# Nanobody design against a putative Lactococcus phage protein

A loop lysine, just ahead of a pair of threonines, was the most distinctive residue of the site on this putative phage protein from Lactococcus. Much of the remaining site lay on strands rich in small or polar side chains.

Target sequence: MTQLSSSSLLHPEAPQEPTGVTLNKTTLTLAVGAKETLTASVEPVDAEDKTVTWSSSDETIATVSAEGEVEIIAEGLANIIASTVNGKTATCAVTGSAA

Starting nanobody (VHH): QVQLVESGGGLVQPGGRLRLSCAASGFDFSDYVLQWYRQSPGTERELVAAINEDGSLTDYGDSVKGRFTISRDNAKTTVYLEMNSLKPEDTATYYCSAPDEYREYWGRGTQVTVSS

The predicted pose of the binder on its target:
């Protein structure tokens, strides 16, 4: 079985896909009801699409907005995950403590 | 010098069990959340489990909930991953990690292979 690109064009400069993402913090401990915004940096700086999608491993413990704002819902441990368009991820371990 | 050394990996049949250990030194172990990650060739690193400083709180990836258990022994400065009901999809290099607020410490990994 032969796999050939059907494209007749080869880009001399390949589009820059994300090679990674980093967060400004990799752990947080916040009281229930507190909020803190995480900042994600997509590598390389000239990546074509730097969109970051945020998710939480347990939304009953901590939620995250589309802009990276973490809110603590209950005592517990959850992980907040930033993902690039091509699946690169970074994780912040978040501990919710009593208010 | 910070060190994290994973052990306990190996070849196991589907449905089998393994216990991974991660021995830590060079930092104040009881002040750190500990995590297990895994990665197969050609895929991104995936969070498997996390445990807080005194072991009272844990978190798991959806694909391993109910099958894997993270624990720690702060006197031995060691974090564990008990893996039950192993599946071929669990085949990966497993890494332990000790993130603090601004950096992460990583081990070099131990291989787990689940195949017939």
């Amino acid at each position: 079985m032969t796999q050939l690109s059907s494209s007749s064009l080869l880009h001399p400069e390949a589009p820059q896909e994300p090679t990674g993402v980093t967060l400004n913090k990799t752990t947080l401990t916040l009281a229930v009801g507190a909020k803190e915004t995480l900042t994600a940096s997509v590598e390389p700086v000239d990546a074509e699409d730097k969109t970051v999608t945020w998710s939480s491993s347990d939304e009953t413990i901590a939620t995250v907005s589309a802009e990276g704002e973490v809110e603590i819902i209950a005592e517990g441990l959850a992980n907040i995950i930033a993902s690039t368009v091509n699946g690169k991820t970074a994780t912040c371990a978040v501990t919710g403590s009593a208010a | 010098q910070v060190q994290l050394v994973e052990s306990g990996g190996g070849l196991v049949q589907p449905g089998g069990r393994l216990r991974l250990s991660c021995a830590a030194s060079g930092f104040d172990f009881s002040d750190y959340v500990l995590q297990w990650y895994r990665q197969s060739p050609g895929t991104e690193r995936e969070l498997v489990a996390a445990i807080n400083e005194d072991g009272s709180l844990t978190d798991y990836g959806d694909s391993v909930k109910g099958r894997f258990t993270i624990s720690r022994d702060n006197a031995k400065t060691t974090v564990y991953l008990e893996m039950n009901s192993l599946k071929p999809e669990d085949t990966a290099t497993y890494y332990c990690s000790a993130p603090d607020e601004y950096r992460e410490y990583w081990g070099r990994g131990t291989q787990v292979t689940v195949s017939s």

Numbering runs sequentially along each chain and follows no antibody scheme. All structures and outcomes were computed, and none was measured by experiment.

At the start, the binder's CDR3 lay along target Lys25, Thr26 and Thr27, CDR2 reached target Gly76 and Leu77, and framework Glu44 formed a salt bridge with target Lys88. Each step altered the current lead, meaning the best design so far, and only predicted improvements were carried forward.

## 1. Asp100Gln

Asp100 in CDR3 made a backbone hydrogen bond to target Thr26. Substituting glutamine seemed to hurt predicted binding. The variant could not be placed reliably on the target, so no contacts were available to explain the loss.

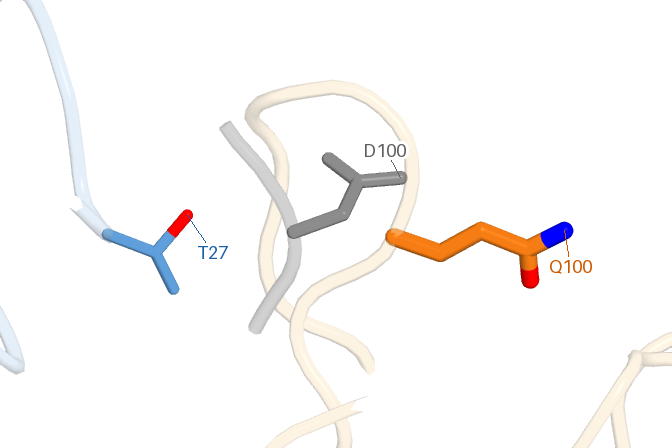
Asp100Gln laid onto the earlier design's pose near target Thr27, with the old side chain gray, the new one orange and the target blue. Each close-up shows one of several predicted models, with close polar atoms joined by dashes; the discussion ignores those that don't recur across predictions.

## 2. Ser56Arg

Ser56 in CDR2 had no consistent contact with the target. The arginine variant was predicted to be a stronger binder and became the current lead. Arginine found no stable partner at this stage either, leaving the gain unexplained, although attraction to the acidic target may have contributed.

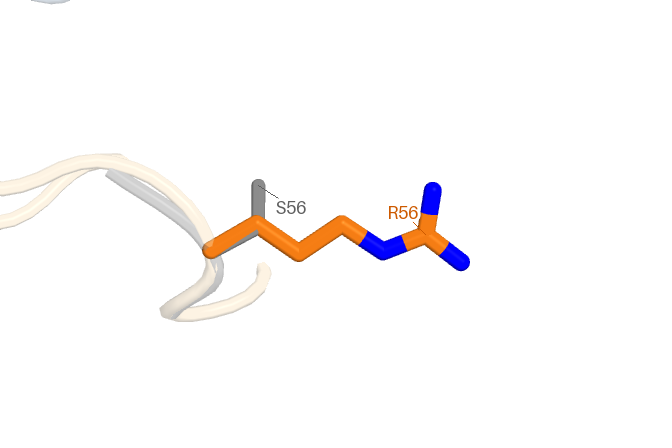
Ser56Arg, with no target residue close enough to be drawn.

## 3. Pro99Ile

Pro99 in CDR3 rested against target Thr27. With isoleucine there, modelled binding improved, and the substitution was kept. Ile99 touched target Thr26 as well as Thr27, while binder Val33 gained contact with Thr27 and binder Glu104 eased away from Thr26. Either the new packing or release from proline's rigid backbone could have helped.

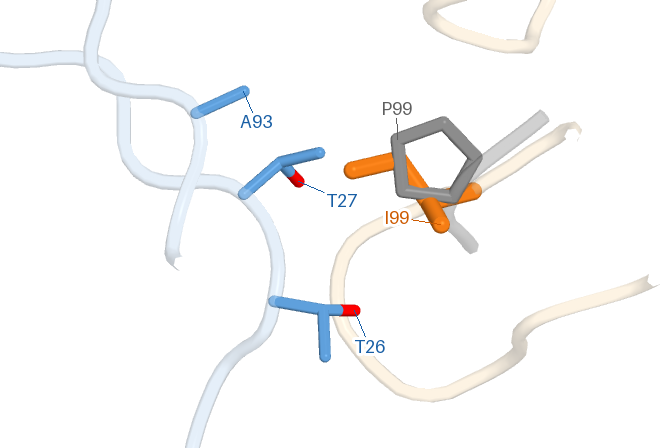
Pro99Ile with target Thr26, Thr27 and Ala93.

## 4. Asp59Thr

Asp59 in CDR2 hydrogen-bonded to target Ser57 and Asn79 and leaned on Leu77, close to the like charge of target Asp58. The model suggested that threonine left affinity lower than before. Thr59 kept the Ser57 bond and touched Leu77 and Ala78, but lost the bonds to Asn79 and its backbone. These apparently mattered more than relief from charge repulsion.

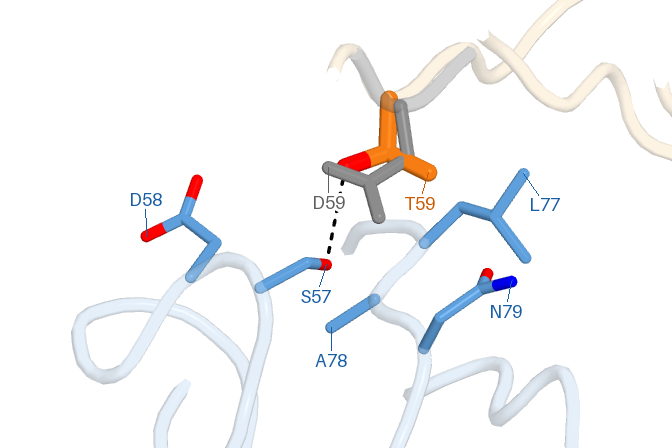
Asp59Thr with target Ser57, Asp58, Leu77, Ala78 and Asn79.

## 5. Val33Thr

Val33 in CDR1 nestled against target Thr27 and Ala93. Once it became threonine, the binder was expected to grip more loosely than the current lead. Thr33 only grazed those residues. The side chains are similar in shape, so a hydroxyl in place of a methyl probably suited this small nonpolar patch poorly.

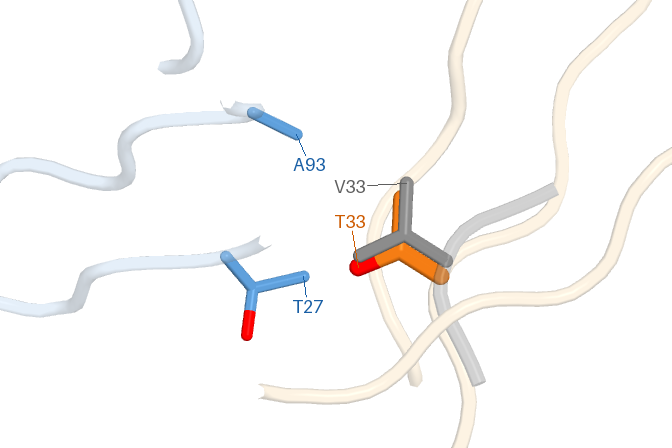
Val33Thr with target Thr27 and Ala93.

## 6. Leu57Phe

Binder Leu57, in CDR2, sat against target Gly76. Phenylalanine appeared to help binding in the model and was carried forward. Its ring spread across target Glu75, Gly76, Leu77 and Thr95. Glycine leaves the strand backbone exposed, and a broad, flat ring likely covered that surface better.

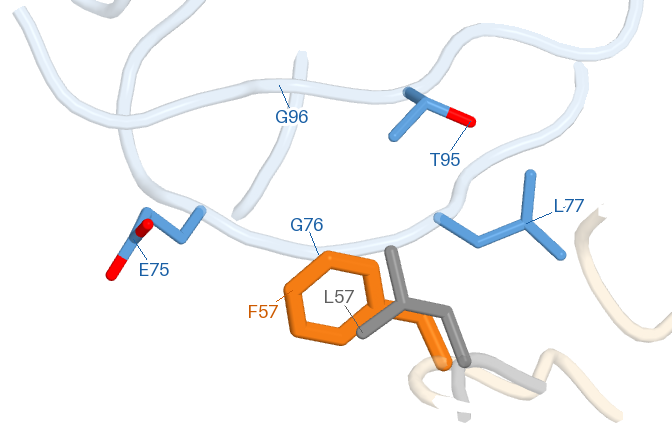
Leu57Phe with target Glu75, Gly76, Leu77, Thr95 and Gly96.

## 7. Tyr102Glu

Tyr102 in CDR3 only brushed target Asn24, Lys25 and Thr26. The glutamate variant was about level with the current lead in predicted binding, so tyrosine stayed. Glu102 skimmed Thr26 and formed no salt bridge with Lys25, apparently exchanging one marginal contact for another.

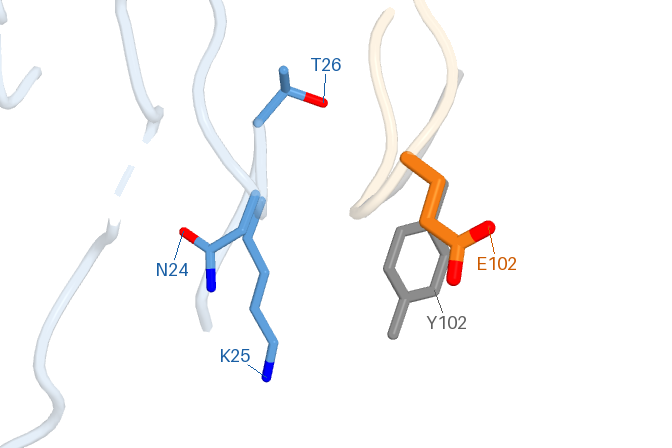
Tyr102Glu with target Asn24, Lys25 and Thr26.

## 8. Glu104Asp

Glu104 in CDR3 by now made only faint contact with target Thr26. For the aspartate variant, computed binding persisted essentially unchanged. The shorter side chain had no lasting contact, but there had probably been little to lose.

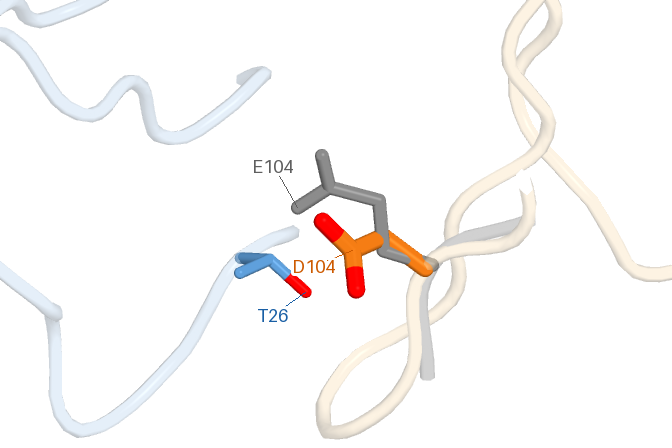
Glu104Asp with target Thr26.

## 9. Asp28Thr and Ile99Ala

Asp28 in CDR1 had no regular target partner, while Ile99 in CDR3 pressed against target Thr27. The model put affinity higher with both substitutions, and both entered the current lead.

Thr28 remained out of contact, and Ala99 touched target Thr26 and Thr27 only lightly. However, binder Asp100 gained backbone hydrogen bonding with Thr27, and binder Tyr102 settled against target Lys25. A smaller residue at 99 may have let the loop lie closer, though neither substitution was tested alone.

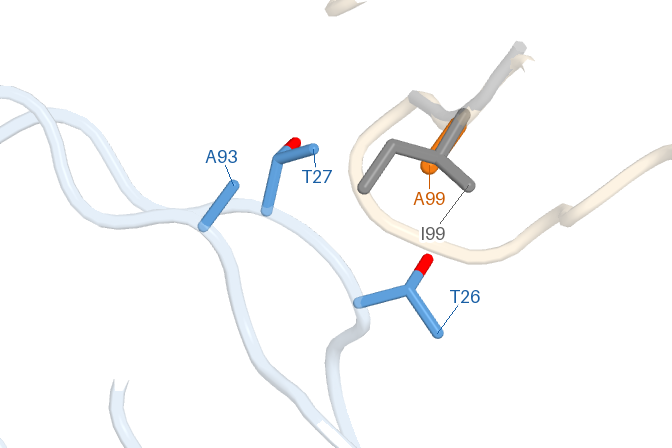
Ile99Ala with target Thr26, Thr27 and Ala93.

## 10. Ala99Gly and Asp100Asn

In CDR3, Ala99 grazed target Thr26 and Thr27, and Asp100 made backbone hydrogen bonds to both. With glycine and asparagine in their places, the binder was predicted to hold the target far more loosely.

Gly99 brushed Thr27, and Asn100 kept only part of the backbone bonding. Binder Val33 lost its packing against target Ala93, binder Tyr37 its hydrogen bond to target Thr91, and binder Glu101 its backbone pairing with Thr26. Glycine's flexibility may have unsettled the loop, but this step alone could not separate the substitutions.

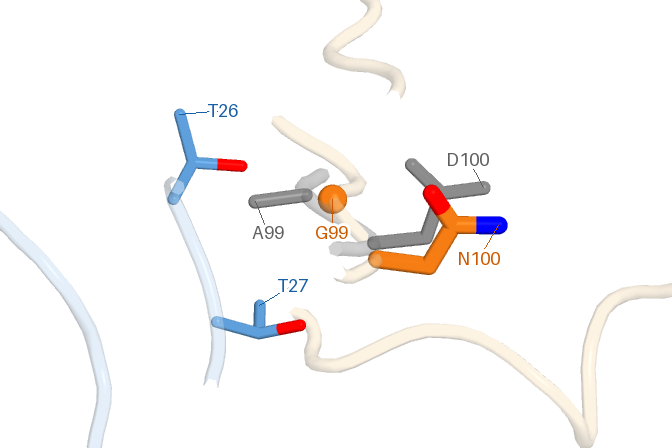
Ala99Gly and Asp100Asn with target Thr26 and Thr27.

## 11. Arg103Val

Arg103 in CDR3 made a backbone hydrogen bond to target Thr26. Valine seemed not to matter for predicted binding. Val103 retained only a light touch on Thr26, while binder Glu44 gained packing against target Lys88. The lost bond was perhaps minor, or offset by that gain.

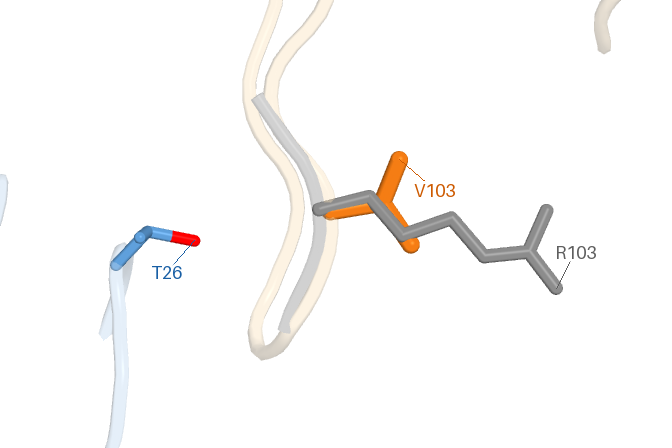
Arg103Val with target Thr26.

## 12. Tyr102Gln

Tyr102 in CDR3 now lay against target Lys25. The glutamine variant was computed to bind about as well as the current lead. Gln102 gave up that packing and merely skimmed target Thr26, suggesting that the ring contributed little.

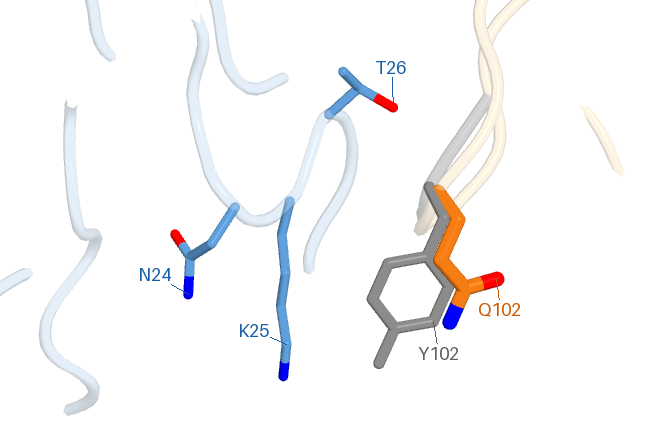
Tyr102Gln with target Asn24, Lys25 and Thr26.

## 13. Leu34Met and Arg103His

Leu34 in CDR1 had no persistent target contact, and Arg103 in CDR3 had its backbone bond to target Thr26. With methionine and histidine substituted, modelled binding stayed much the same. Met34 likewise found no partner, and His103 preserved the bond, which evidently did not require arginine.

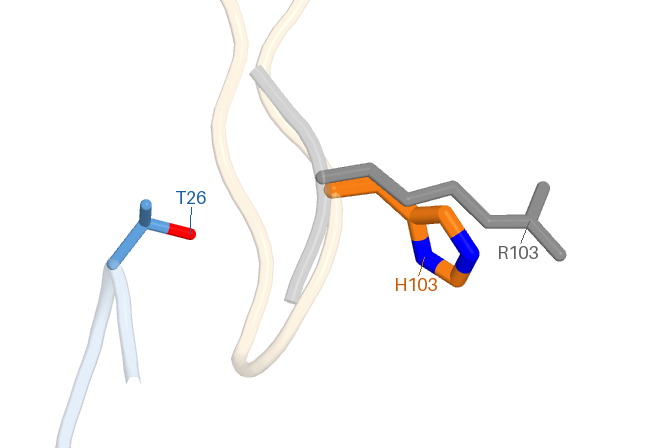
Arg103His with target Thr26.

## 14. Gln35Val

Gln35 in CDR1 hydrogen-bonded to target Asn79. The model suggested that valine left affinity far lower. Val35 made no stable contact, and hydrogen bonds from binder Tyr37 to target Thr91 and from binder Glu101 to target Thr26 were also lost. Short, nonpolar valine cannot replace the amide, which likely helped seat the wider interface.

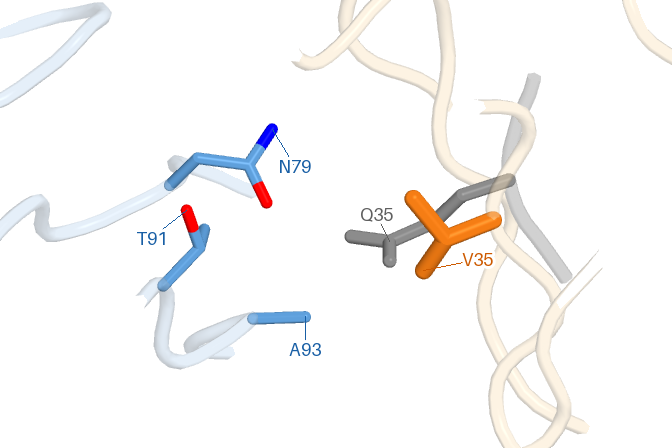
Gln35Val with target Asn79, Thr91 and Ala93.

## 15. Ile51Ala and Glu101Tyr

Ile51 in CDR2 grazed target Leu77. Glu101 in CDR3 lay along target Lys25, formed a salt bridge with it, and made backbone hydrogen bonds with Thr26 and Thr27. After both substitutions, the expected grip was far looser than the current lead's.

Ala51 still grazed Leu77. Tyr101 touched target Lys25 and Leu28 and hydrogen-bonded to Lys25 and Thr27, but the salt bridge and Thr26 bonds disappeared. Binder Gln35, Tyr37 and Glu44 also lost contacts with target Asn79, Thr91 and Gly87, respectively. Trading an acid for a bulky ring was a plausible cause, though Ile51Ala could have disturbed the nanobody's own packing.

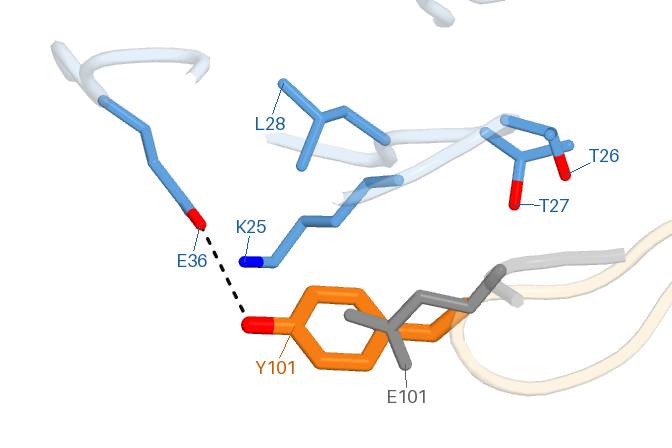
Glu101Tyr with target Lys25, Thr26, Thr27, Leu28 and Glu36.

## 16. Asp100Glu

Asp100 in CDR3 held target Thr26 and Thr27 through backbone hydrogen bonds. Lengthening it to glutamate appeared to make no difference to predicted binding. The bonds all survived, as might be expected of main-chain contacts. Similarly sized glutamine had fared worse in step 1, but it lacked the charge and sat in a loop that still contained Pro99.

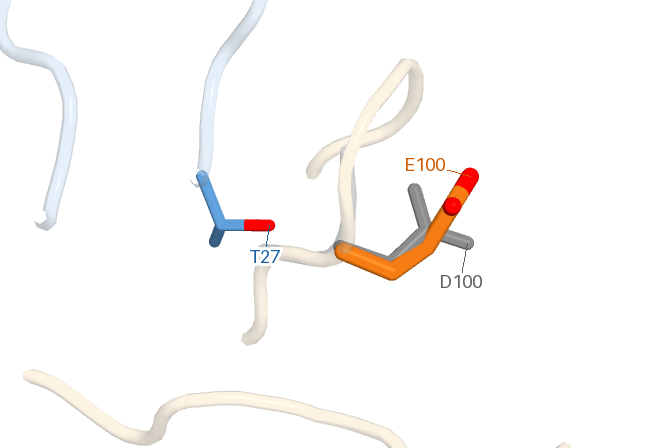
Asp100Glu with target Thr27.

## 17. Glu101Asp

Glu101 in CDR3 paired with the charge of target Lys25 and made backbone bonds with Thr26 and Thr27. The aspartate variant roughly matched the current lead in computed binding. Asp101 kept these contacts and added a hydrogen bond to Thr27 without evident benefit. Either acid seemed able to reach the lysine.

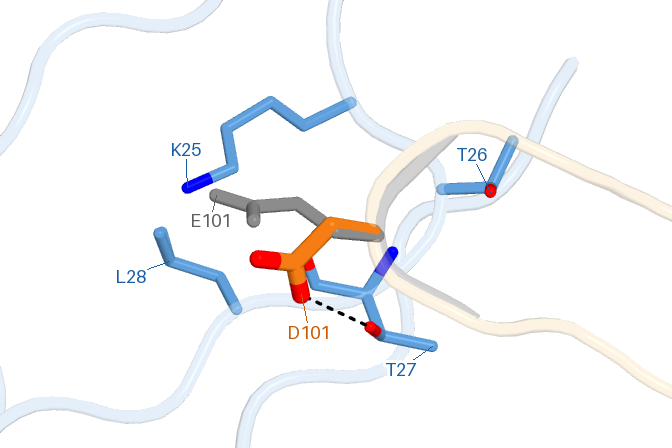
Glu101Asp with target Lys25, Thr26, Thr27 and Leu28.

## 18. Asp100Asn

Asp100 in CDR3, backbone-bonded to target Thr26 and Thr27, was this time changed to asparagine alone. Predicted binding remained about the same. Asn100 kept those bonds, so the charge appeared dispensable here. The large loss in step 10 therefore pointed to Ala99Gly, alone or in combination with asparagine.

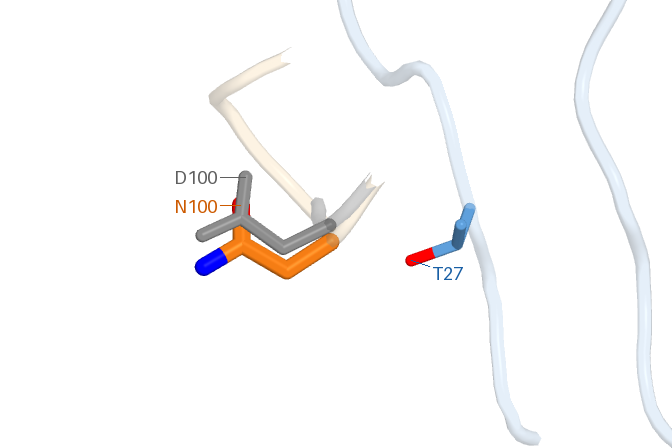
Asp100Asn with target Thr27.

## The final design

The best design came from step 9 and was predicted to bind far better than the start. It carried Asp28Thr, Ser56Arg, Leu57Phe and Pro99Ala, the last reached by way of isoleucine. In its modelled complex, binder Arg56 formed a salt bridge with target Glu75, a contact not seen when arginine was introduced.

Final sequence: QVQLVESGGGLVQPGGRLRLSCAASGFTFSDYVLQWYRQSPGTERELVAAINEDGRFTDYGDSVKGRFTISRDNAKTTVYLEMNSLKPEDTATYYCSAADEYREYWGRGTQVTVSS

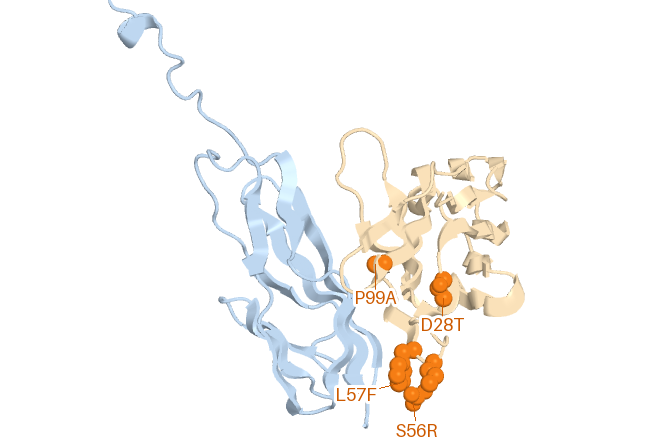
The whole final complex, with the target pale blue, the binder pale orange and side chains that differ from the start as orange spheres.

## What this target wanted from a binder

Across the target's strands, the predictions favored hydrogen-bonding partners for Asn79, supplied by binder Gln35 and Asp59. They also favored nonpolar valine at binder position 33, against target Thr27 and Ala93, and an aromatic ring at 57, over target Gly76, with arginine beside it at 56.

Along target Lys25 to Thr27, they favored a CDR3 held by backbone hydrogen bonds, probably helped by a small alanine at 99 and an acid at 101 facing the lysine. With Ala99 present, binder position 100 accepted aspartate, glutamate or asparagine. Positions 102 to 104 tolerated every substitution tried.

The predictions argued against removing the partners of target Asn79 or putting polar threonine at binder position 33. Glycine at 99 and tyrosine at 101 also looked best avoided, though each was tested only alongside another substitution.